The target is the Type I-C CRISPR-associated protein Cas8c/Csd1 from Prevotellaceae, possibly a single domain of it: MNKKIKIMLDESNTNQGYLCGRLFAVLDRIQELAKEKSSIHERYMNAASATPASVFPTILNLSSHHMEKLEGKKNIYEKIKQEIIDKIPAAGFPAHLDLLDQGRFFIGYYHQRQDFFTKKEKENKK
The starting design is an antibody Fv, with each chain numbered sequentially from its own first residue: VH: DVKLVESGGGLVKLGGSLKLSCAASGFTLNFFDLSWVRQTPEKRLELVAVIDFVRNKSYYPDTVKGRFTISRDNAQNTLYLQMSSLKSEDTALYYCARGRSPESNILAYWGQGTTLTVSS VL: DVVMTQTPLSLPVSLGDQASISCRSSQSLLDDFGNTWLHWYLQKPGQSPKLLIYKVSNRASGVPDRFSGSGSGTDFTLKISRVEAEDLGVYFCSQSHKLPYTFGGGTKLEIK

Here is the predicted structure of the unmutated complex.
Amino acid sequence: MNKKIKIMLDESNTNQGYLCGRLFAVLDRIQELAKEKSSIHERYMNAASATPASVFPTILNLSSHHMEKLEGKKNIYEKIKQEIIDKIPAAGFPAHLDLLDQGRFFIGYYHQRQDFFTKKEKENKK
Amino acid sequence: DVKLVESGGGLVKLGGSLKLSCAASGFTLNFFDLSWVRQTPEKRLELVAVIDFVRNKSYYPDTVKGRFTISRDNAQNTLYLQMSSLKSEDTALYYCARGRSPESNILAYWGQGTTLTVSS
Amino acid sequence: DVVMTQTPLSLPVSLGDQASISCRSSQSLLDDFGNTWLHWYLQKPGQSPKLLIYKVSNRASGVPDRFSGSGSGTDFTLKISRVEAEDLGVYFCSQSHKLPYTFGGGTKLEIK
Repeated sequence: MNKKIKIMLDESNTNQGYLCGRLFAVLDRIQELAKEKSSIHERYMNAASATPASVFPTILNLSSHHMEKLEGKKNIYEKIKQEIIDKIPAAGFPAHLDLLDQGRFFIGYYHQRQDFFTKKEKENKK
Repeated sequence: DVKLVESGGGLVKLGGSLKLSCAASGFTLNFFDLSWVRQTPEKRLELVAVIDFVRNKSYYPDTVKGRFTISRDNAQNTLYLQMSSLKSEDTALYYCARGRSPESNILAYWGQGTTLTVSS
Repeated sequence: DVVMTQTPLSLPVSLGDQASISCRSSQSLLDDFGNTWLHWYLQKPGQSPKLLIYKVSNRASGVPDRFSGSGSGTDFTLKISRVEAEDLGVYFCSQSHKLPYTFGGGTKLEIK
């Protein structure tokens, strides 16, 4: 059985909770790769899942500084970030997520995080 | 619906000052890059100012740097352009514009514009 | 500053014709992330500019599929496969790769 099937990132999903969760995973991953001591997911994840509009300005700002420290992986993560952001509605990030969409946030987070490692496998097979 | 409405244009003498406003609705300012773009009497479009929400920075081309200041009031959901030391070449129709999505530098939403005329 | 050069300045057409507008930038609009920051706007008489195409070939919301964009590097083209009366106005290309964002001089699409 191929474990890639169990990590089913839904790149076409436009649910706001799912998208915010995916975006959060990208920003957290960029911080990890920049070798920062503080952790975006430890500090911001619960608030981002409940009130994305209040959190994402801050973590996007932090991520722009972390991105400057990345070398050969920079293009991959910026491209994923832009693809997610392009699906955000014209009104922007939601002020609040209801409980169902908070659950979708965490699903989007873990789907995107798992995909970071399977994407590396896909690229190696090319 | 995303909407931008500029106001505050008028007739100003050389060397004068004027403050333009852009009232925003359907979104909150602090998620998006916001710009002022002017259209000259010759119909050329020129960027005048950008405020980058993520980096908390403003940009001005050399033609207006030191004379123009972009700012925003998130509580009133209003963008401003403070202009001073006005010159005849500043005569234009001034638009405010918003990026297509958060962080976007693709100007997708434009107001109707407000006219500044600088006279001697 | 990145200079944007549009041709032609005026493009008279008959309704139903194909129209093609060229835009050239003074430097590559390709960023380090693989995005090309070339956009097209339509300004109808008495209106503000409206985004038609972003990042070379992506149609903005509500833009009919008779509009298509292509190009790479420094050379770009907007095509309208079958011109309709609502397509008349001035077309601008624009780059947002480098500050200041810059615009082409415009191409006026008009009926013969």
Every structure and every outcome below is computed by a model; nothing here has been measured in an experiment.

Problem: Could you be kind and say whether, after heavy-chain p.Phe31Gln, p.Arg55Asp and p.Asn56Asp, the binder attaches to the target better than the starting design does?

Solution: No, it is predicted to attach far less well, and the starting design stays in place. In that design, heavy-chain Phe31 lies against the target's Ala53, Pro57 and Phe93, Arg55 only grazes the target's Asn61, and Asn56 has no lasting contact. The model finds no reliable placement for the mutant, so there are no new contacts to read. Replacing a positive charge with two negative ones may be part of the trouble, but three substitutions arrive together and none can be singled out.

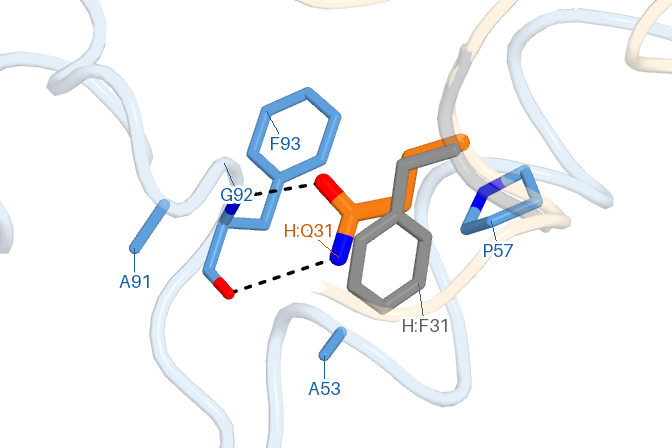
Close-up of heavy-chain p.Phe31Gln, with the old side chain in gray, the new one in orange and the target's Ala53, Pro57, Ala91, Gly92 and Phe93 in blue. Here and below, any dashes link polar atoms that lie close in one sampled model; the text counts only contacts that most of the models share.

Problem: Will heavy-chain p.Phe32Arg and p.Phe53Leu, together with light-chain p.Asp32Gln, let the binder engage the target more strongly?

Solution: No, much less strongly, according to the model, and the starting design is kept. Heavy-chain Phe32 rests on the target's Ala91 and Gly92, and heavy-chain Phe53 on its Pro57. Light-chain Asp32 hydrogen-bonds to the target's Asn75 through its own backbone, not its side chain. The mutant's pose is too uncertain to show what replaces these contacts. A charged arginine is probably a poor substitute for an aromatic ring on the small, uncharged Ala91 and Gly92, though the other two substitutions could also contribute.

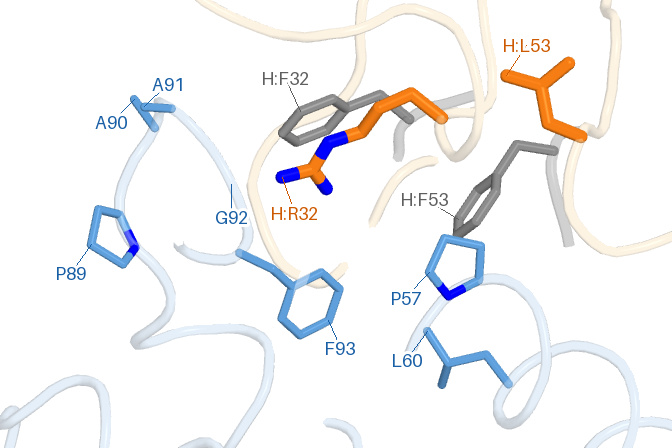
Close-up of heavy-chain p.Phe32Arg and p.Phe53Leu, laid onto the earlier design's pose, with the target's Pro57, Leu60, Pro89, Ala90, Ala91, Gly92 and Phe93.

Problem: I was wondering whether you might tell me if the heavy-chain change p.Ser101Phe, made along with p.Tyr109Asp, gives a weaker binder of the target.

Solution: Yes, a far weaker binder is predicted, so the starting design still stands. Ser101 sits against the target's Ile85, while Tyr109 has only a glancing contact with its Ala90. The mutant has no trustworthy pose. One plausible reason is size: phenylalanine is much bulkier than serine and may not fit in its place. The new acid at position 109 is not tested apart from it, so the blame remains unassigned.

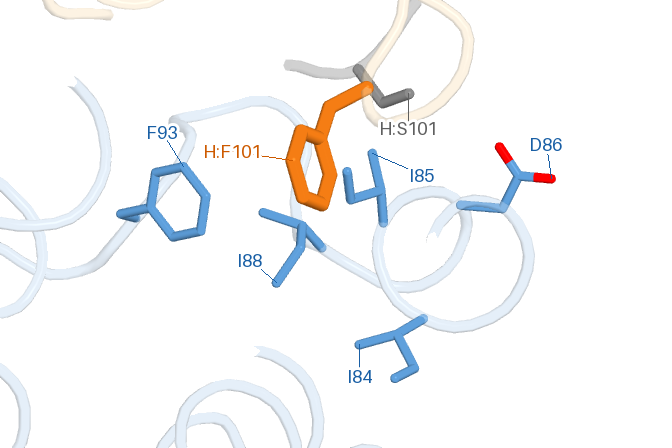
Close-up of heavy-chain p.Ser101Phe, laid onto the earlier design's pose, with the target's Ile84, Ile85, Asp86, Ile88 and Phe93.

Problem: Is it true, as my colleague thinks, that the variant carrying heavy-chain p.Phe53Val with light-chain p.Phe33Leu and p.Tyr101Ile binds the target more poorly than the running best? I would value your opinion.

Solution: No, it is expected to bind more strongly, and all three substitutions carry forward. Heavy-chain Val53 gives up the contact that Phe53 had with the target's Pro57. Light-chain Leu33 keeps Asn75 and Glu78 of the target but lets go of Lys74, and light-chain residue 101 has no lasting contact before or after. Elsewhere, heavy-chain Ser101 gains a hydrogen bond to the target's Asp86, while heavy-chain Pro102 loses Phe93. The new hydrogen bond may help, but the contacts do not show which substitution earns the gain.

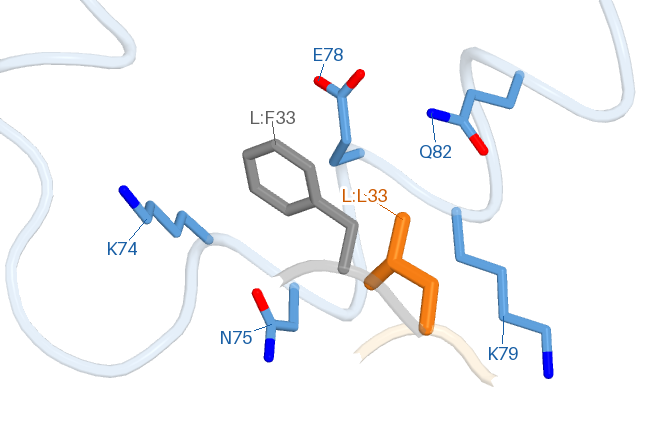
Close-up of light-chain p.Phe33Leu with the target's Lys74, Asn75, Glu78, Lys79 and Gln82.

Problem: Evaluate the effect of heavy-chain p.Arg55Asp on the affinity of the binder for the target.

Solution: Affinity is predicted to decrease sharply, and the best design so far is unchanged. There, Arg55 lies against the target's Ser64; for the mutant, no dependable pose emerges. This substitution is made alone, so the loss belongs to it. Aspartate is shorter than arginine and carries the opposite charge, and either difference may matter.

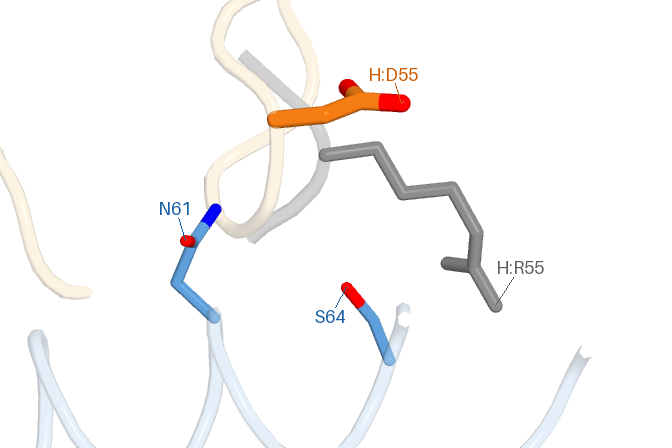
Close-up of heavy-chain p.Arg55Asp, laid onto the earlier design's pose, with the target's Asn61 and Ser64.

Problem: Could you say whether, after heavy-chain p.Val54Asp and p.Arg55Thr and light-chain p.Leu33Ala, the binder attaches to the target better than before?

Solution: No, the model expects it to attach far less well, and the substitutions are dropped. Heavy-chain Val54 covers the target's Leu60 with its side chain and hydrogen-bonds to Asn61 through its backbone. Arg55 touches Ser64, and light-chain Leu33 touches Asn75 and Glu78. Again the mutant's placement cannot be trusted. Putting a charged aspartate where valine meets greasy Leu60 is a likely cost, but the three changes are not separated.

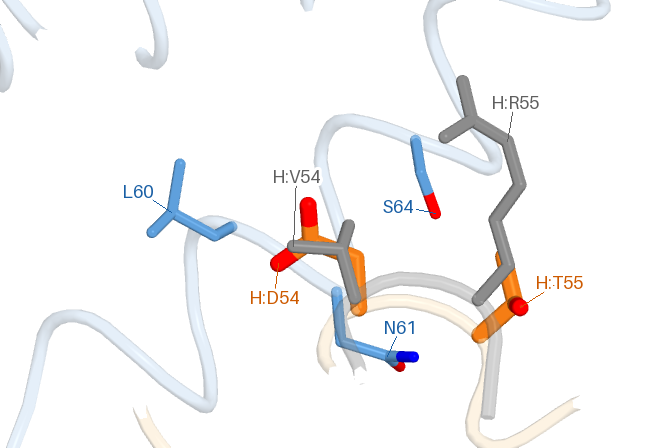
Close-up of heavy-chain p.Val54Asp and p.Arg55Thr, laid onto the earlier design's pose, with the target's Leu60, Asn61 and Ser64.

Problem: Will light-chain p.Leu33Asp let the binder engage the target more strongly?

Solution: No, far less strongly by prediction, so Leu33 stays. In the best design so far, this leucine packs against the target's Asn75 and Glu78. The mutant yields no settled pose, but this time a single substitution is responsible. An acid here would bring negative charge towards the negatively charged Glu78, which probably repels it.

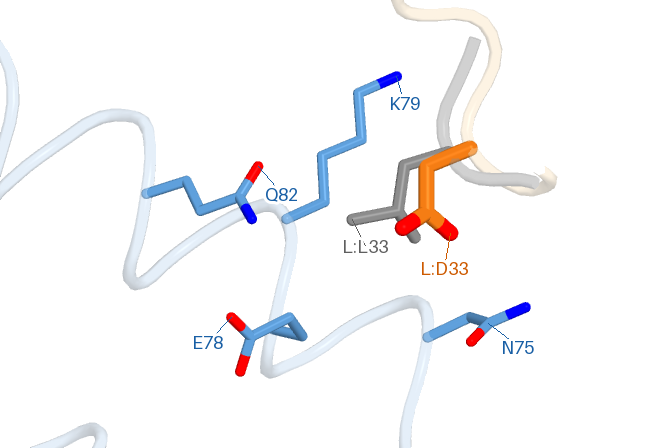
Close-up of light-chain p.Leu33Asp, laid onto the earlier design's pose, with the target's Asn75, Glu78, Lys79 and Gln82.

Problem: I was wondering whether you might tell me if heavy-chain p.Phe31Gln, now made alone, makes this a weaker binder of the target.

Solution: Not weaker; stronger, in fact, as the model sees it, and Gln31 is carried forward. Phe31 touches the target's Ala53, Pro57 and Phe93. Gln31 gives up the first two, keeps Phe93, adds Gly92, and its side chain hydrogen-bonds to the backbone of Phe93. That polar bond, which phenylalanine's side chain cannot make, may repay the lost greasy contact. The same substitution appears in the first mutant, which fares far worse, so its companions there, or the different background, must matter.

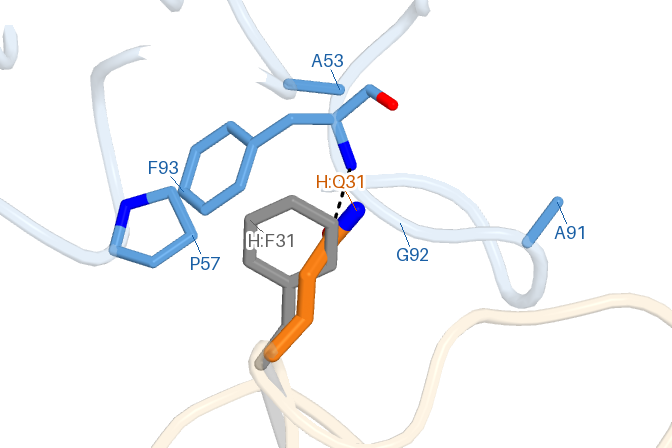
Close-up of heavy-chain p.Phe31Gln with the target's Ala53, Pro57, Ala91, Gly92 and Phe93.

Problem: Is my colleague right that the variant with heavy-chain p.Arg55Asp and light-chain p.Asn35Asp binds the target more poorly than the running best?

Solution: Yes, your colleague is right, at least by prediction: binding is far poorer, and neither substitution is kept. Heavy-chain Arg55 lightly touches the target's Asn61 and Ser64, and light-chain Asn35 hydrogen-bonds to its Gln82. The mutant has no reliable pose. The loss of arginine may be enough to explain this, since p.Arg55Asp alone is also predicted to be very harmful; what p.Asn35Asp adds remains unknown.

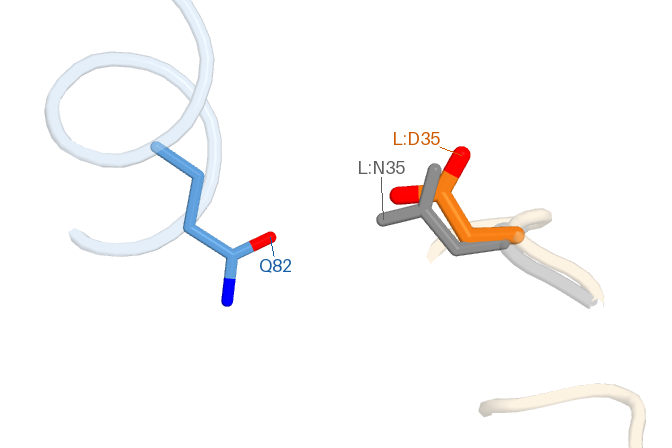
Close-up of light-chain p.Asn35Asp, laid onto the earlier design's pose, with the target's Gln82.

Problem: Evaluate the effect of heavy-chain p.Val54Ile and p.Ser58Ile on the affinity of the binder for the target.

Solution: Affinity is predicted to increase, and both substitutions join the best design so far. Ile54 still packs on the target's Leu60 and keeps its backbone hydrogen bond to Asn61, while also reaching Pro57. Residue 58 has no steady contact as serine or as isoleucine. The slightly larger greasy side chain at 54 is the likelier source of the gain, though the pair is not tested separately.

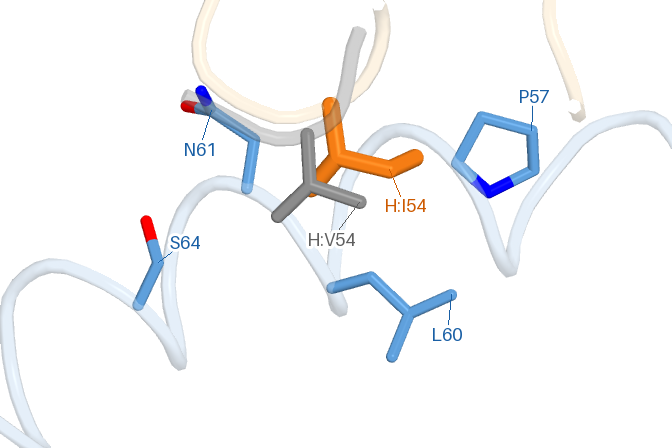
Close-up of heavy-chain p.Val54Ile with the target's Pro57, Leu60, Asn61 and Ser64.

Problem: After light-chain p.Trp37Leu, a framework substitution, does the binder attach to the target better than before?

Solution: Yes, it is modelled to attach better, and Leu37 is carried forward. Trp37 only brushes the target's Gln82, and Leu37 does not touch the target steadily at all. Meanwhile light-chain Leu33 gains contact with Gln82, and heavy-chain Pro102 loses Ile88. Perhaps the smaller side chain gives Leu33 room to reach Gln82, but so modest an exchange does not fully explain the improvement.

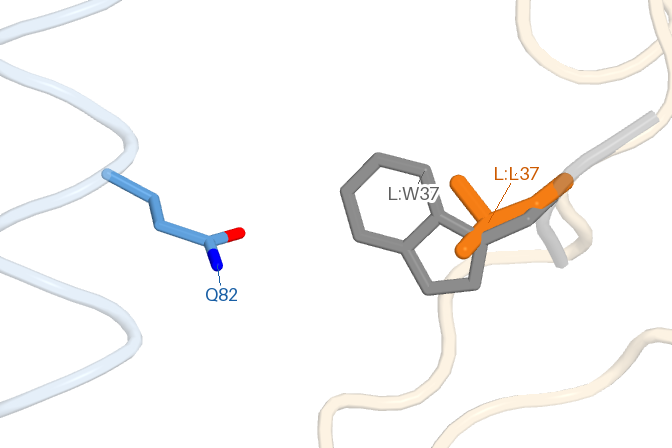
Close-up of light-chain p.Trp37Leu with the target's Gln82.

Problem: Will heavy-chain p.Arg55Asp and p.Glu103Leu together let the binder engage the target more strongly?

Solution: No, less strongly, the model predicts, and the best design so far remains. Arg55 now lies near the target's Lys81, a like charge, and Asp55 even gains hydrogen bonds to Asn61, through its backbone, and to His65. Glu103 has a salt bridge with Lys81 but also sits near the like-charged Glu78; Leu103 packs on Ile85 instead. Against these gains, heavy-chain Ile54 loses its backbone bond to Asn61, heavy-chain Arg100 its salt bridge with Asp86, and light-chain Leu33 its contact with Gln82. Losing two salt bridges probably outweighs what is gained.

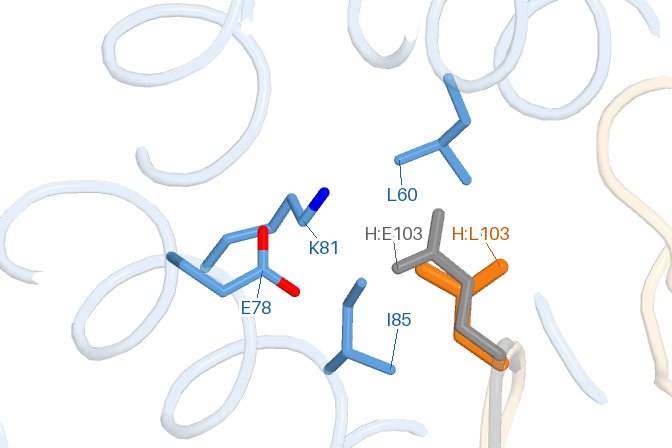
Close-up of heavy-chain p.Glu103Leu with the target's Leu60, Glu78, Lys81 and Ile85.

Problem: Might you tell me if heavy-chain p.Thr28Leu with light-chain p.His97Leu makes this a weaker binder of the target?

Solution: Not weaker, just equivalent, by the model's estimate; the best design so far is retained without them. Neither position has a steady contact with the target before or after, which probably explains why so little changes.

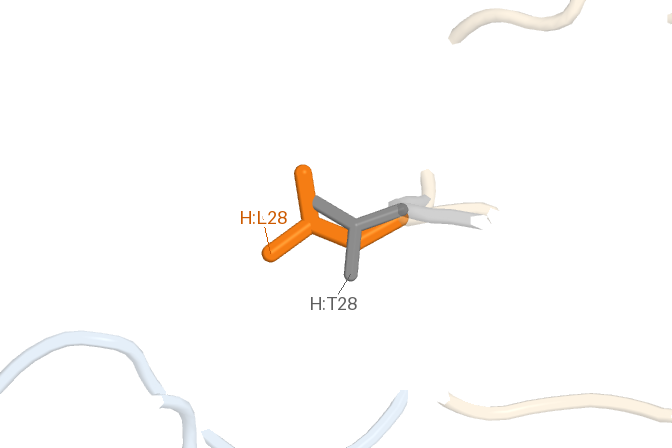
Close-up of heavy-chain p.Thr28Leu, with no target residue close enough to be drawn.

Problem: Does the heavy-chain p.Glu103Leu variant, with no other change, bind the target more poorly than the running best, as my colleague believes?

Solution: No, binding is predicted to be comparable, and Glu103 is retained. The substitution gives up the salt bridge with the target's Lys81 but also removes a negative charge from beside Glu78, and Leu103 lightly touches Leu60, Lys81 and Ile85. These effects may roughly cancel. Since this change alone costs little, the earlier loss with p.Arg55Asp seems to depend on the aspartate, alone or in combination.

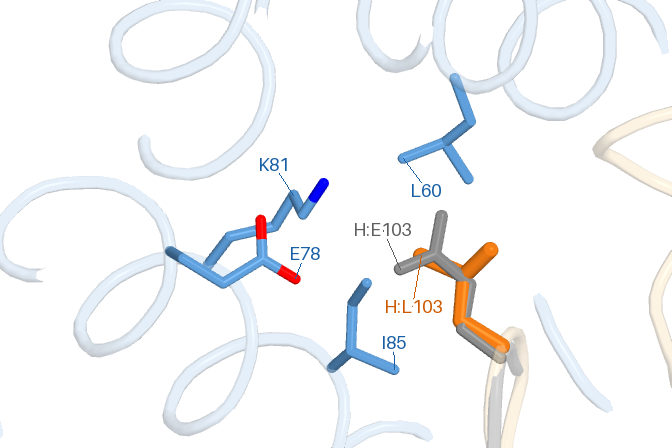
Close-up of heavy-chain p.Glu103Leu with the target's Leu60, Glu78, Lys81 and Ile85.

Problem: Evaluate the effect of heavy-chain p.Thr28Leu and p.Arg55Asp, with light-chain p.Asn35Asp, on the affinity of the binder for the target.

Solution: Affinity is predicted to decrease greatly, and all three substitutions are set aside. Residue 28 again makes no steady contact. Asp55 barely meets the target's Asn61 and Ser64, and light-chain Asp35 loses the hydrogen bond that Asn35 makes to Gln82. Heavy-chain Ile54 also loses its backbone bond to Asn61, and light-chain Leu33 its contact with Gln82. The lost hydrogen bonds may account for much of the drop, but their shares cannot be divided.

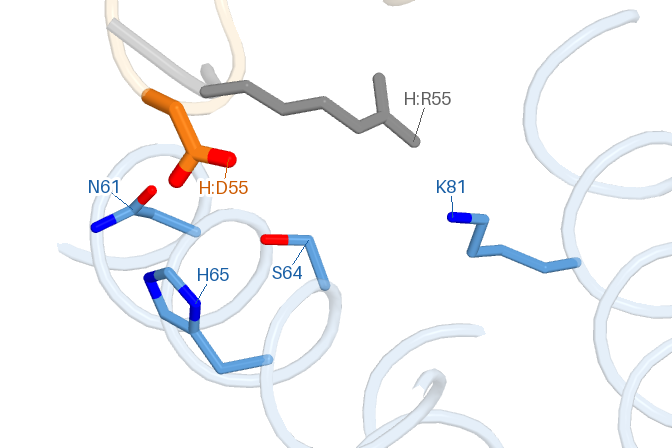
Close-up of heavy-chain p.Arg55Asp with the target's Asn61, Ser64, His65 and Lys81.

The overall best is therefore the design completed by light-chain p.Trp37Leu, predicted to be far better than the start: VH: DVKLVESGGGLVKLGGSLKLSCAASGFTLNQFDLSWVRQTPEKRLELVAVIDVIRNKIYYPDTVKGRFTISRDNAQNTLYLQMSSLKSEDTALYYCARGRSPESNILAYWGQGTTLTVSS VL: DVVMTQTPLSLPVSLGDQASISCRSSQSLLDDLGNTLLHWYLQKPGQSPKLLIYKVSNRASGVPDRFSGSGSGTDFTLKISRVEAEDLGVYFCSQSHKLPITFGGGTKLEIK

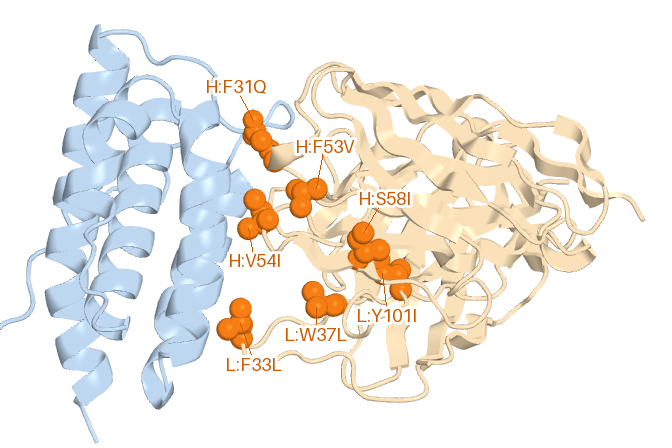
The whole final complex, with the target in pale blue, the binder in pale orange and the side chains that differ from the start as orange spheres.

What, then, does this target want from a binder? On the heavy chain, the predictions favor glutamine at 31, where its side chain can bond to the backbone of the target's Phe93, and an aromatic residue at 32, beside Ala91 and Gly92, though arginine there is tried only in company. At 54 they favor a greasy, branched side chain such as isoleucine against Pro57 and Leu60. Arginine is best kept at 55: every mutant with aspartate there loses, including the one that isolates it, although the contacts never fully say why.

Small Ser101 suits the space near Ile85 and Asp86, with the caveat that its bulky replacement is tested only alongside another change. Arg100 offers a positive charge to Asp86, as does light-chain Lys55; neither is varied. Position 103 is forgiving, with glutamate and leucine predicted to be about equal.

On the light chain, leucine suits position 33, beside Asn75, Glu78 and Gln82, and asparagine at 35 can bond to Gln82. Above all, the predictions advise against an acid at light-chain 33 or heavy-chain 55. They also give reason for caution about acids at heavy-chain 54 and light-chain 35, where the evidence comes only from combined substitutions.